# Antibody changes against a WXG100 protein

The starting design is an antibody Fv whose modelled contacts come from both chains. Its target is a WXG100 family type VII secretion target from a Lachnospiraceae bacterium. Every structure and outcome here is computed, and none was measured.

Target sequence: MATKAGIEFNFRKAMNQADQIDNLANNLSNLSRSRFAGTMQGISASWKGDNASLYLGKGERLQGNMDGSASELHSIASDIRTVARRLYRAEMAALEIAMRREY

Starting design: VH: QVQLVQSGAEVKKPGASVKVSCKASGYTFTSFKIHWVRQAPGQGLEWMGTINPNDGNTNYAQKFQGRVSMTRDTSTSTVYMELSSLRYEDTAVYYCARPGSGRGDGGTYPSWYSLEYWGQGTLVTVSS VL: QSVLTQPASVSGSPGQSITISCTGTSSDVGFLDFVSWYQQHPGKAPKLMIYEDDERPSGVSSRFSGSKSGNTASLTISGLQAEDEADYYCFSYLRNGQMVFGGGTKLTVL

This is the structural model for those sequences.
């Protein structure tokens, strides 16, 4: 039988892990949109020619992949929260039933 | 008893910065996030961001990214919100708020994204 | 405009039930999660009425209930009373990592 304190601890832990995943997603998005984009713009301003164009094209694809990964991480964090809430409610409901049987 | 006490009203010029404090008491400061919410006169509520006082991690609303900074001082149980490059439309009442502890049995985080306890609000007026 | 849509106003007579909706309208948000509802009287800080979609804080009348179906959350007030006249806001976590308030609904008790 899970205890109330144990159920609450597990829920808090899952929610904290989801928050950490969201923080990673935000860091990745910030890296993509502020630091990496700034570097690519600086290269575009100073380097010309066919090789520069190929390099910048690869850079743009990498930015897209980074943004996509950030979105996937946010989605994972959201799914963790949904599951954690369902488990919390189910376990608390089961505990309430067990407590009624004991008077 | 949970209390959030904010710093007093501010009048600022456009282009300046404002830093509003929110002192927490009556609970374990590092166990709950603090949210910042503002309300311009006659307007609705607007979420600005959140800070986790345990590690200082922040999540800012996209609208304020680059202009807002949230920090905390665990030794004084105080969070701060600083808004820079102020504009006339930043005139608002600024609130700090803390989540509730859930089903009311003391010490859980199931209401993680609720705003149960509110500071008294801090009016920031941006005027020439 | 908020990505959470609420009606601008609703009204009802004392004793009636009314429902205020809150709907996510952007594909980027996708899902409402951990919805809470706030009542605000003029000049006052907001008061939490519902959290976790359908839970009621201690001290909030059982006349207030929350529900969620699909991408729409609802606040229902039964047995409407004059003091229920206020502004009501929904607040939700979104899948893109943002939290957002709805635009607010003014409830008038006639």
């Amino acid at each position: 039988m899970a205890t109330k304190a144990g159920i609450e601890f597990n829920f808090r832990k899952a929610m904290n892990q989801a928050d950490q995943i969201d923080n990673l997603a935000n860091n990745l998005s910030n890296l993509s949109r502020s630091r990496f984009a700034g570097t690519m713009q600086g290269i575009s301003a100073s380097w010309k020619g066919d090789n520069a164009s190929l390099y910048l094209g690869k850079g743009e694809r990498l930015q897209g992949n980074m943004d996509g990964s950030a979105s996937e991480l946010h989605s994972i964090a959201s799914d963790i929260r949904t599951v954690a809430r369902r488990l919390y409610r189910a376990e608390m409901a089961a505990l309430e039933i067990a407590m009624r049987r004991e008077y | 008893q949970v209390q959030l006490v904010q710093s007093g009203a501010e009048v600022k010029k456009p282009g300046a910065s404002v830093k509003v404090s929110c002192k927490a008491s009556g609970y374990t400061f590092t166990s709950f996030k603090i949210h910042w919410v503002r309300q311009a006169p006659g307007q609705g509520l607007e979420w600005m961001g959140t800070i986790n006082p345990n590690d200082g991690n922040t999540n800012y609303a996209q609208k304020f990214q680059g202009r807002v900074s949230m920090t905390r001082d665990t030794s004084t149980s105080t969070v701060y919100m600083e808004l820079s490059s102020l504009r006339y439309e930043d005139t608002a009442v600024y609130y700090c708020a803390r989540p509730g502890s859930g089903r009311g049995d003391g010490g859980t985080y199931p209401s993680w994204y609720s705003l149960e306890y509110w500071g008294q609000g801090t009016l920031v007026t941006v005027s020439s | 405009q908020s990505v959470l849509t609420q009606p601008a106003s609703v009204s009802g007579s004392p004793g009636q039930s009314i429902t205020i909706s809150c709907t996510g309208t952007s594909s980027d948000v996708g899902f409402l999660d951990f919805v809470s509802w706030y009542q605000q009287h003029p000049g006052k800080a907001p008061k939490l009425m519902i959290y976790e979609d359908d839970e009621r804080p201690s001290g909030v009348s059982s006349r207030f209930s929350g529900s969620k179906s699909g991408n729409t959350a609802s606040l229902t007030i039964s047995g409407l009373q004059a003091e229920d006249e206020a502004d009501y806001y929904c607040f939700s976590y979104l899948r893109n990592g943002q939290m957002v308030f709805g635009g607010g609904t003014k409830l008038t008790v006639l």

H: and L: mark the antibody's heavy and light chains, each numbered sequentially; unprefixed residues are the target's.

In CDR-H3, H:Pro110 rests on Phe11 and Tyr88, while H:Trp112 and H:Tyr113 cover Met15. H:Lys33 forms a salt bridge with Asp19, and the light chain gathers around Arg81 and Arg85. Each mutant is built on, and compared with, the best design so far: the incumbent.

## H:T108Y and H:W112R

In CDR-H3, H:Thr108 grazes Tyr88, while H:Trp112 lies against Arg12, Met15 and Asn16 and hydrogen-bonds to Asp19. Is this pair affinity-enhancing, affinity-reducing or neutral?

Prediction: Strongly affinity-reducing. The mutant cannot be placed reliably. Arginine may be repelled by Arg12 and cover Met15 less well than a ring. The incumbent stays.

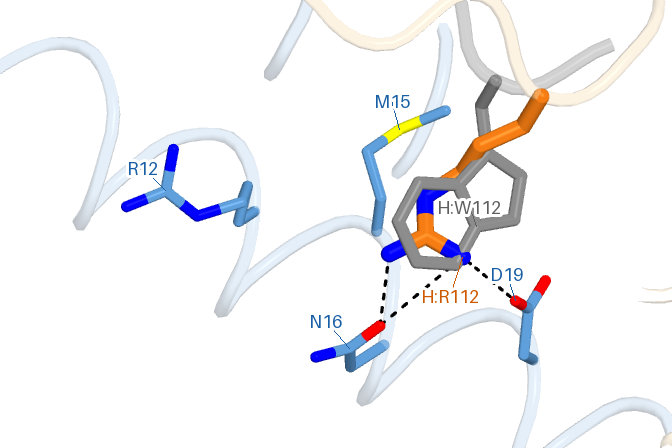
H:W112R near Arg12, Met15, Asn16 and Asp19, with the old side chain gray, the new orange and target residues blue. Each close-up shows one of several predicted models, with close polar atoms joined by dashes; the description keeps to bonds found in a majority of the models.

## H:N59D and L:G97D

H:Asn59 in CDR-H2 brushes Asn26, and L:Gly97 in CDR-L3 brushes Asp22 and His74. How would binding shift with aspartate at both?

Prediction: It would likely weaken. No dependable pose emerges. Added negative charge near Asp22 is a possible cause. Neither change is kept.

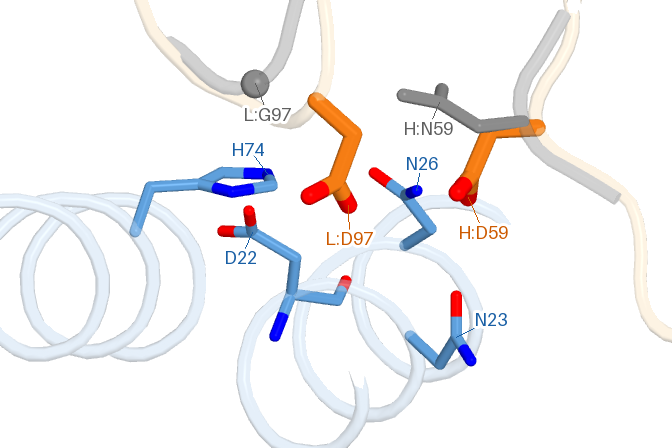
H:N59D and L:G97D overlaid on the earlier pose, with Asp22, Asn26 and His74.

## H:T108Y and L:D33W

H:Thr108 only skims Tyr88, whereas L:Asp33 in CDR-L1 pairs with Arg85. Does this combination raise binding?

Prediction: It doesn't; it lowers it sharply, leaving the pose uncertain. Tryptophan cannot preserve the salt bridge, though H:T108Y may also contribute. The incumbent stays.

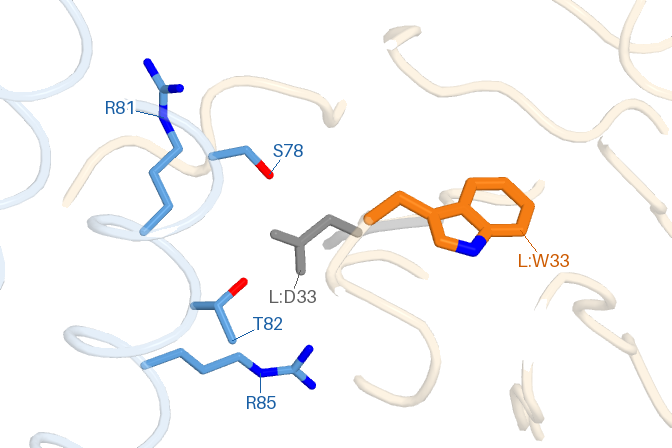
L:D33W beside Ser78, Arg81, Thr82 and Arg85.

## H:D105E and L:D53N

H:Asp105 in CDR-H3 lies just within reach of Lys4, as L:Asp53 in CDR-L2 does of Arg85. Are these changes affinity-enhancing, affinity-reducing or neutral?

Prediction: Affinity-reducing, without a trustworthy pose. Losing a charge near Arg85 could matter, but such faint contacts explain little. Both are dropped.

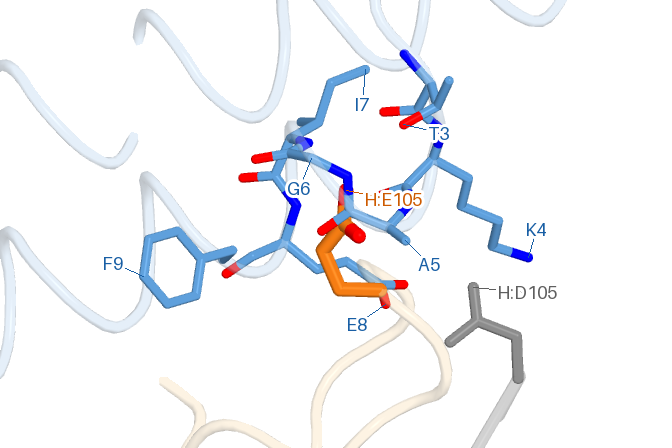
H:D105E overlaid on the earlier pose, near Lys4 and Glu8.

## H:R103K and L:F34E

H:Arg103 in CDR-H3 has no lasting target contact; L:Phe34 in CDR-L1 sits against Met15, Arg81 and Arg85. What happens to binding with these replacements?

Prediction: It would likely weaken, and the placement is unresolved. Glutamate complements the arginines' charge, but probably cannot replace a ring against methionine and their hydrocarbon stems. The incumbent stays.

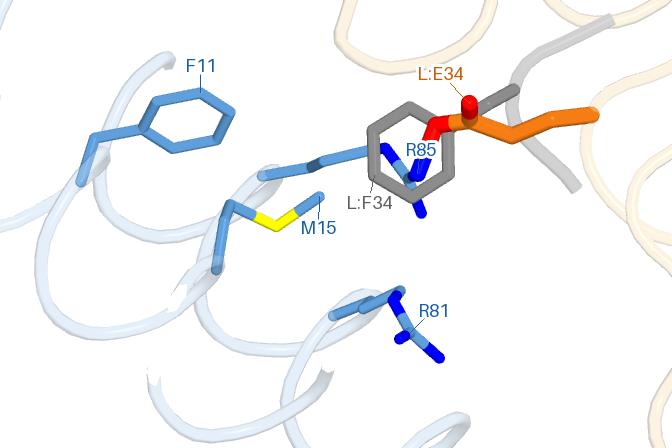
L:F34E among Phe11, Met15, Arg81 and Arg85.

## H:G104F and H:W112Y

In CDR-H3, H:Gly104 makes no consistent contact, while H:Trp112 spans Arg12, Met15 and Asn16 and bonds to Asp19. Does this pair raise binding?

Prediction: It does, and the mutant becomes the incumbent. H:Phe104 settles against Glu8, Phe11 and Tyr88, and H:Tyr112 hydrogen-bonds to Asn16. The pose shifts: H:Asn57 gains hydrogen bonds to Asn26, Asn27 and the Asn23 backbone, H:Pro110 leaves Phe11 and Tyr88, and H:Tyr113 loses its bond to Asp19. The new ring may cover the aromatic patch better than proline did, though neither change is tested alone.

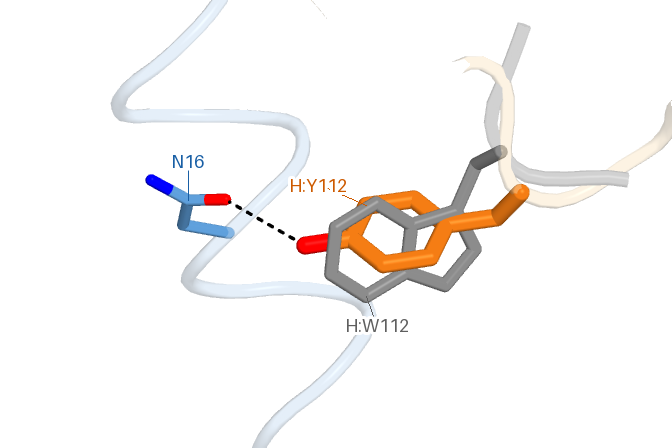
H:W112Y beside Asn16, with the old binder overlaid on the new pose.

## L:Y93H and L:G97K

In CDR-L3, L:Tyr93 hydrogen-bonds to Asp22 and L:Gly97 grazes His74. Is this mutant affinity-enhancing, affinity-reducing or neutral?

Prediction: Strongly affinity-reducing, with no reliable docking. Histidine may be too short to reach Asp22, and the glycine site may lack room for a side chain. Neither is kept.

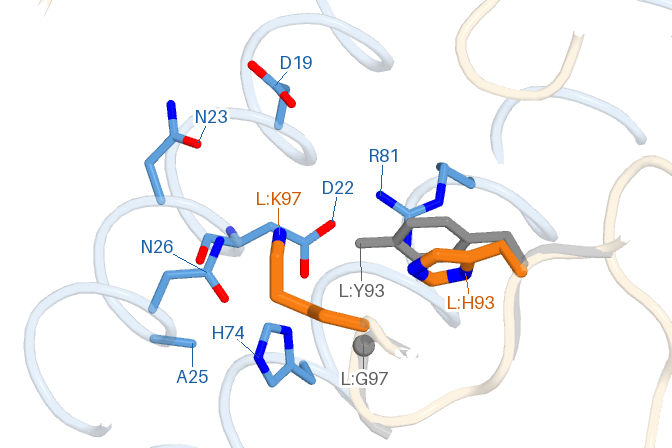
L:Y93H and L:G97K overlaid on the earlier pose, near Asp22, His74 and Arg81.

## L:F34W and L:E52D

L:Phe34 contacts Met15, Arg81 and Arg85, and L:Glu52 in CDR-L2 makes a backbone hydrogen bond with Arg85. How would binding respond to a larger ring and a shorter acid?

Prediction: It would probably strengthen. Both replacements keep those contacts, and L:Asp33 regains a salt bridge with Arg85. The broader ring plausibly offers more surface to the methionine and arginines, while aspartate preserves the charge. Both carry forward.

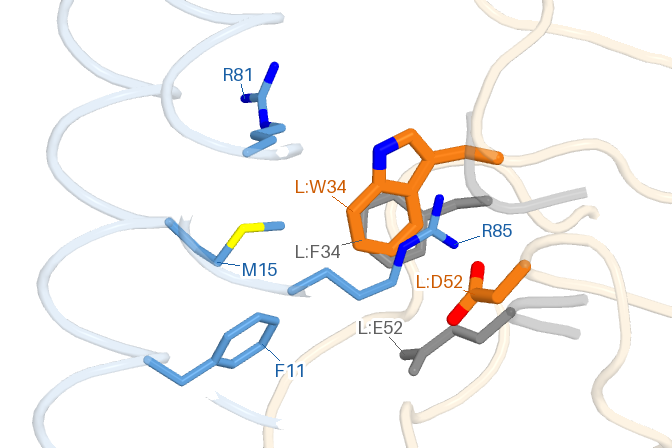
L:F34W and L:E52D with Phe11, Met15, Arg81 and Arg85.

## H:K33N and H:T58L

H:Lys33 in CDR-H1 pairs with Asp19, and H:Thr58 in CDR-H2 hydrogen-bonds to Asn30. Do these changes raise binding?

Prediction: They don't; they lower it greatly. H:Asn33 only grazes Asp19, and H:Leu58 only grazes Asn23. Farther away, H:Gln65 leaves Arg33, and hydrogen bonds to Ser75 and Thr82 disappear. Removing both a charge and a hydroxyl probably loosens the polar anchoring. The incumbent stays.

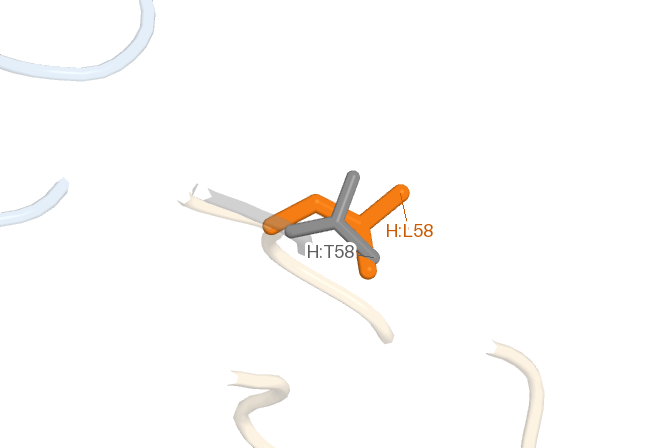
H:T58L, with the old binder overlaid on the new pose and no target residue close enough to draw.

## H:D105H and L:W34Q

H:Asp105 now touches Glu8 and pairs with Arg12; L:Trp34 covers Met15, Arg81 and Arg85. Are these changes affinity-enhancing, affinity-reducing or neutral?

Prediction: Strongly affinity-reducing. The pose moves, taking H:His105 to Met92, Ala93 and Glu96, while L:Gln34 retains only Arg85. CDR-H3 gains other contacts, but H:Asn57 loses its hydrogen bonds. The additions apparently cannot offset the lost bonds, salt bridge and ring. Both are dropped.

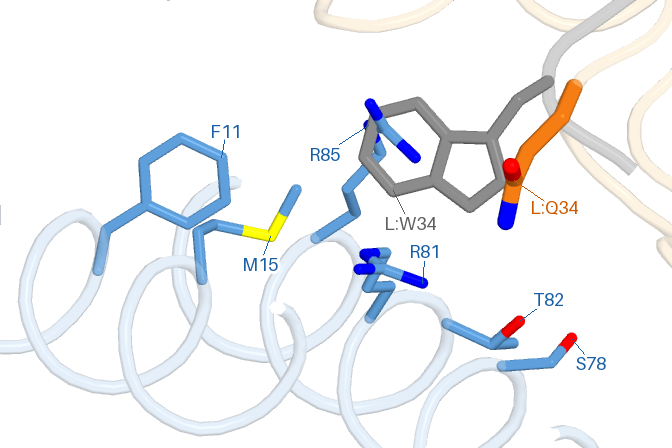
L:W34Q with Met15, Arg81 and Arg85.

## L:D52R and L:Y93F

L:Asp52 makes a backbone hydrogen bond with Arg85, and L:Tyr93 bonds to Asp22. How would binding shift with this pair?

Prediction: It would likely weaken greatly, and no credible pose results. Arginine would bring like charge toward Arg85, and phenylalanine lacks a hydroxyl for Asp22; either could be responsible. The incumbent stays.

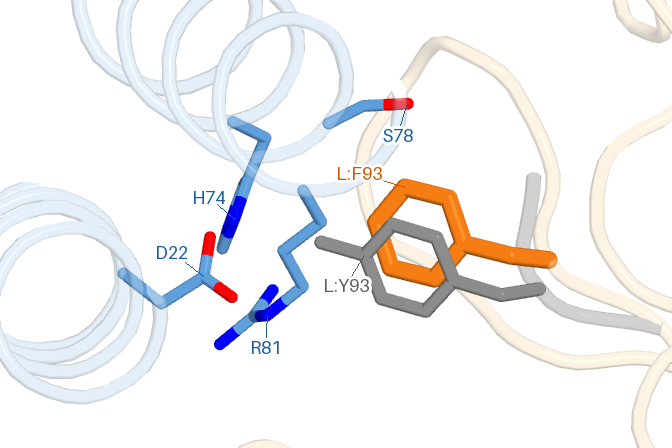
L:Y93F overlaid on the earlier pose, near Asp22, His74, Ser78 and Arg81.

## H:D55R and L:D33W

H:Asp55 in CDR-H2 skims Asn23, while L:Asp33 hydrogen-bonds to Thr82 and pairs with Arg85. Does replacing both acids raise binding?

Prediction: It doesn't; it lowers it sharply, with the placement in doubt. This second poor result involving L:D33W suggests that Arg85 favors an acid here, although the partner changes cloud the inference. Neither is kept.

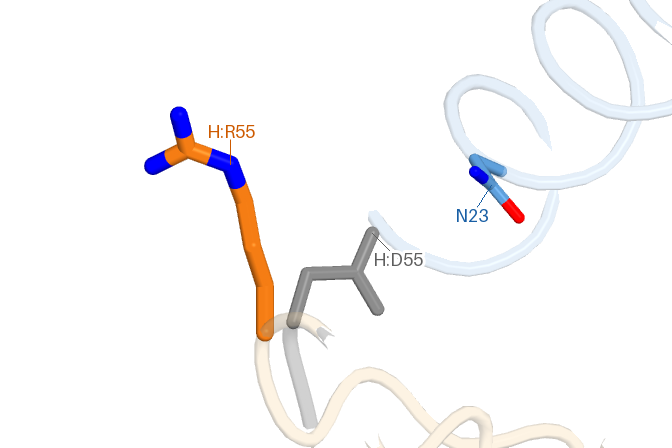
H:D55R overlaid on the earlier pose, beside Asn23.

## L:E55Q and L:R95P

L:Glu55 in CDR-L2 pairs with Arg89. L:Arg95 in CDR-L3 pairs with Asp79 and hydrogen-bonds to Ser75, including backbone to backbone. Is this mutant affinity-enhancing, affinity-reducing or neutral?

Prediction: Strongly affinity-reducing, without a settled pose. Both salt bridges presumably vanish, and proline, which has no backbone NH, may also distort the loop. The incumbent stays.

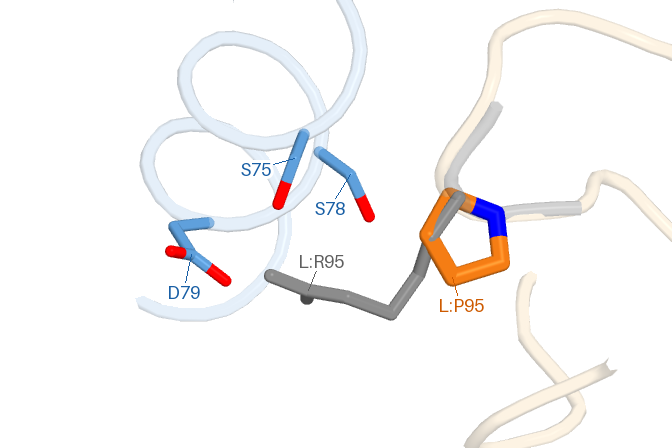
L:R95P overlaid on the earlier pose, with Ser75, Ser78 and Asp79.

## H:G102Y and H:Y113F

In CDR-H3, H:Gly102 has no regular partner, while H:Tyr113 leans on Arg81 and hydrogen-bonds to it. How would binding shift with these changes?

Prediction: It would probably strengthen. H:Tyr102 reaches Phe11, and H:Phe113 stays against Arg81 without the hydrogen bond. H:Asp105 gains a backbone bond with Glu8, despite their like charges, and L:Arg95 adds a bond to the Ser75 backbone, while L:Asp33 loses Thr82. Extra aromatic contact may outweigh the losses. Both carry forward.

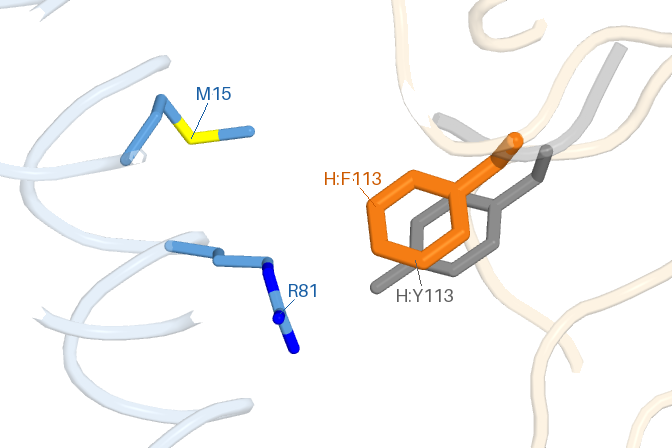
H:Y113F beside Met15 and Arg81.

## H:Y102F and L:W34M

H:Tyr102 rests on Phe11, and L:Trp34 on Met15, Arg81 and Arg85. Does this pair raise binding?

Prediction: It doesn't; it lowers it greatly. H:Phe102 has no stable contact, although L:Met34 keeps all three neighbors. L:Asp33 picks up Ser78 and Arg81, but H:Asp105 loses its bond with Glu8 and L:Glu55 its salt bridge with Arg89. Flexible methionine may support this site less well than a ring; why phenylalanine leaves Phe11 is unclear. The incumbent stays.

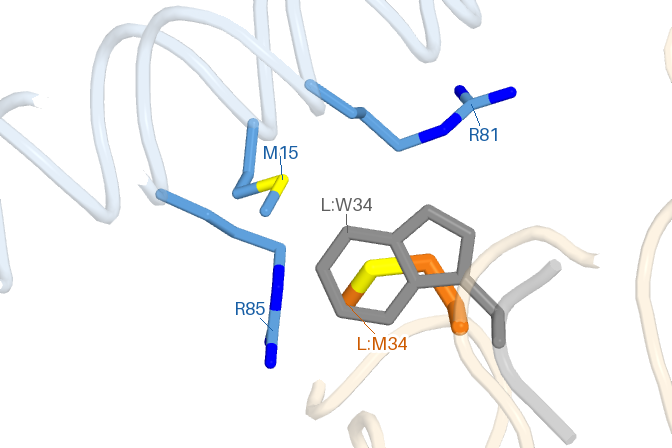
L:W34M among Met15, Arg81 and Arg85.

## The final design

The best design carries H:G102Y, H:G104F, H:W112Y, H:Y113F, L:F34W and L:E52D. Its interface is modelled with confidence, and it is predicted to bind far better than the start.

Final sequence: VH: QVQLVQSGAEVKKPGASVKVSCKASGYTFTSFKIHWVRQAPGQGLEWMGTINPNDGNTNYAQKFQGRVSMTRDTSTSTVYMELSSLRYEDTAVYYCARPGSYRFDGGTYPSYFSLEYWGQGTLVTVSS VL: QSVLTQPASVSGSPGQSITISCTGTSSDVGFLDWVSWYQQHPGKAPKLMIYDDDERPSGVSSRFSGSKSGNTASLTISGLQAEDEADYYCFSYLRNGQMVFGGGTKLTVL

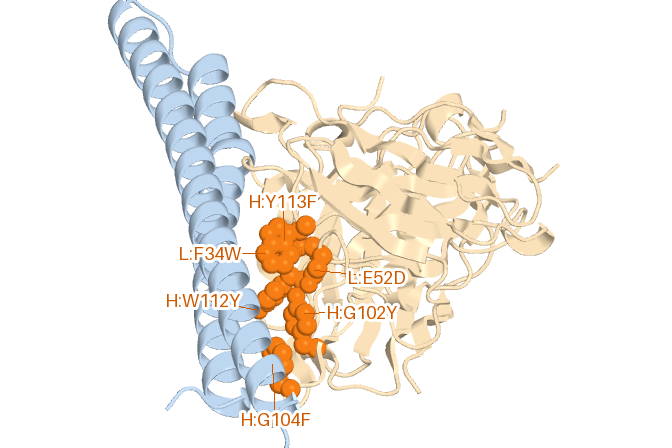
The final complex, with the target pale blue, the binder pale orange and side chains that differ from the start as orange spheres.

## What this target wants

The predictions favor aromatic rings across the target's helical face: H:Tyr102 and H:Phe104 on Phe11, H:Tyr109 and H:Tyr112 on Met15, H:Phe113 on Arg81, and L:Trp34 against Met15, Arg81 and Arg85.

Around these rings, they favor complementary charges. Light-chain acids at 33 and 52 to 55 meet Arg85 and Arg89, H:Asp105 meets Lys4, H:Lys33 meets Asp19, and L:Arg95 meets Asp79. Hydrogen bonds complete the interface, from H:Asn57 to Asn23, Asn26 and Asn27, from H:Thr58 to Asn30, and from L:Tyr93 to Asp22.

They disfavor nonaromatic residues at L:34, arginine at H:112 or L:52, replacing L:Tyr93 or L:Gly97, and removing salt bridges. Because every mutant pairs two changes, each single-position preference remains an inference.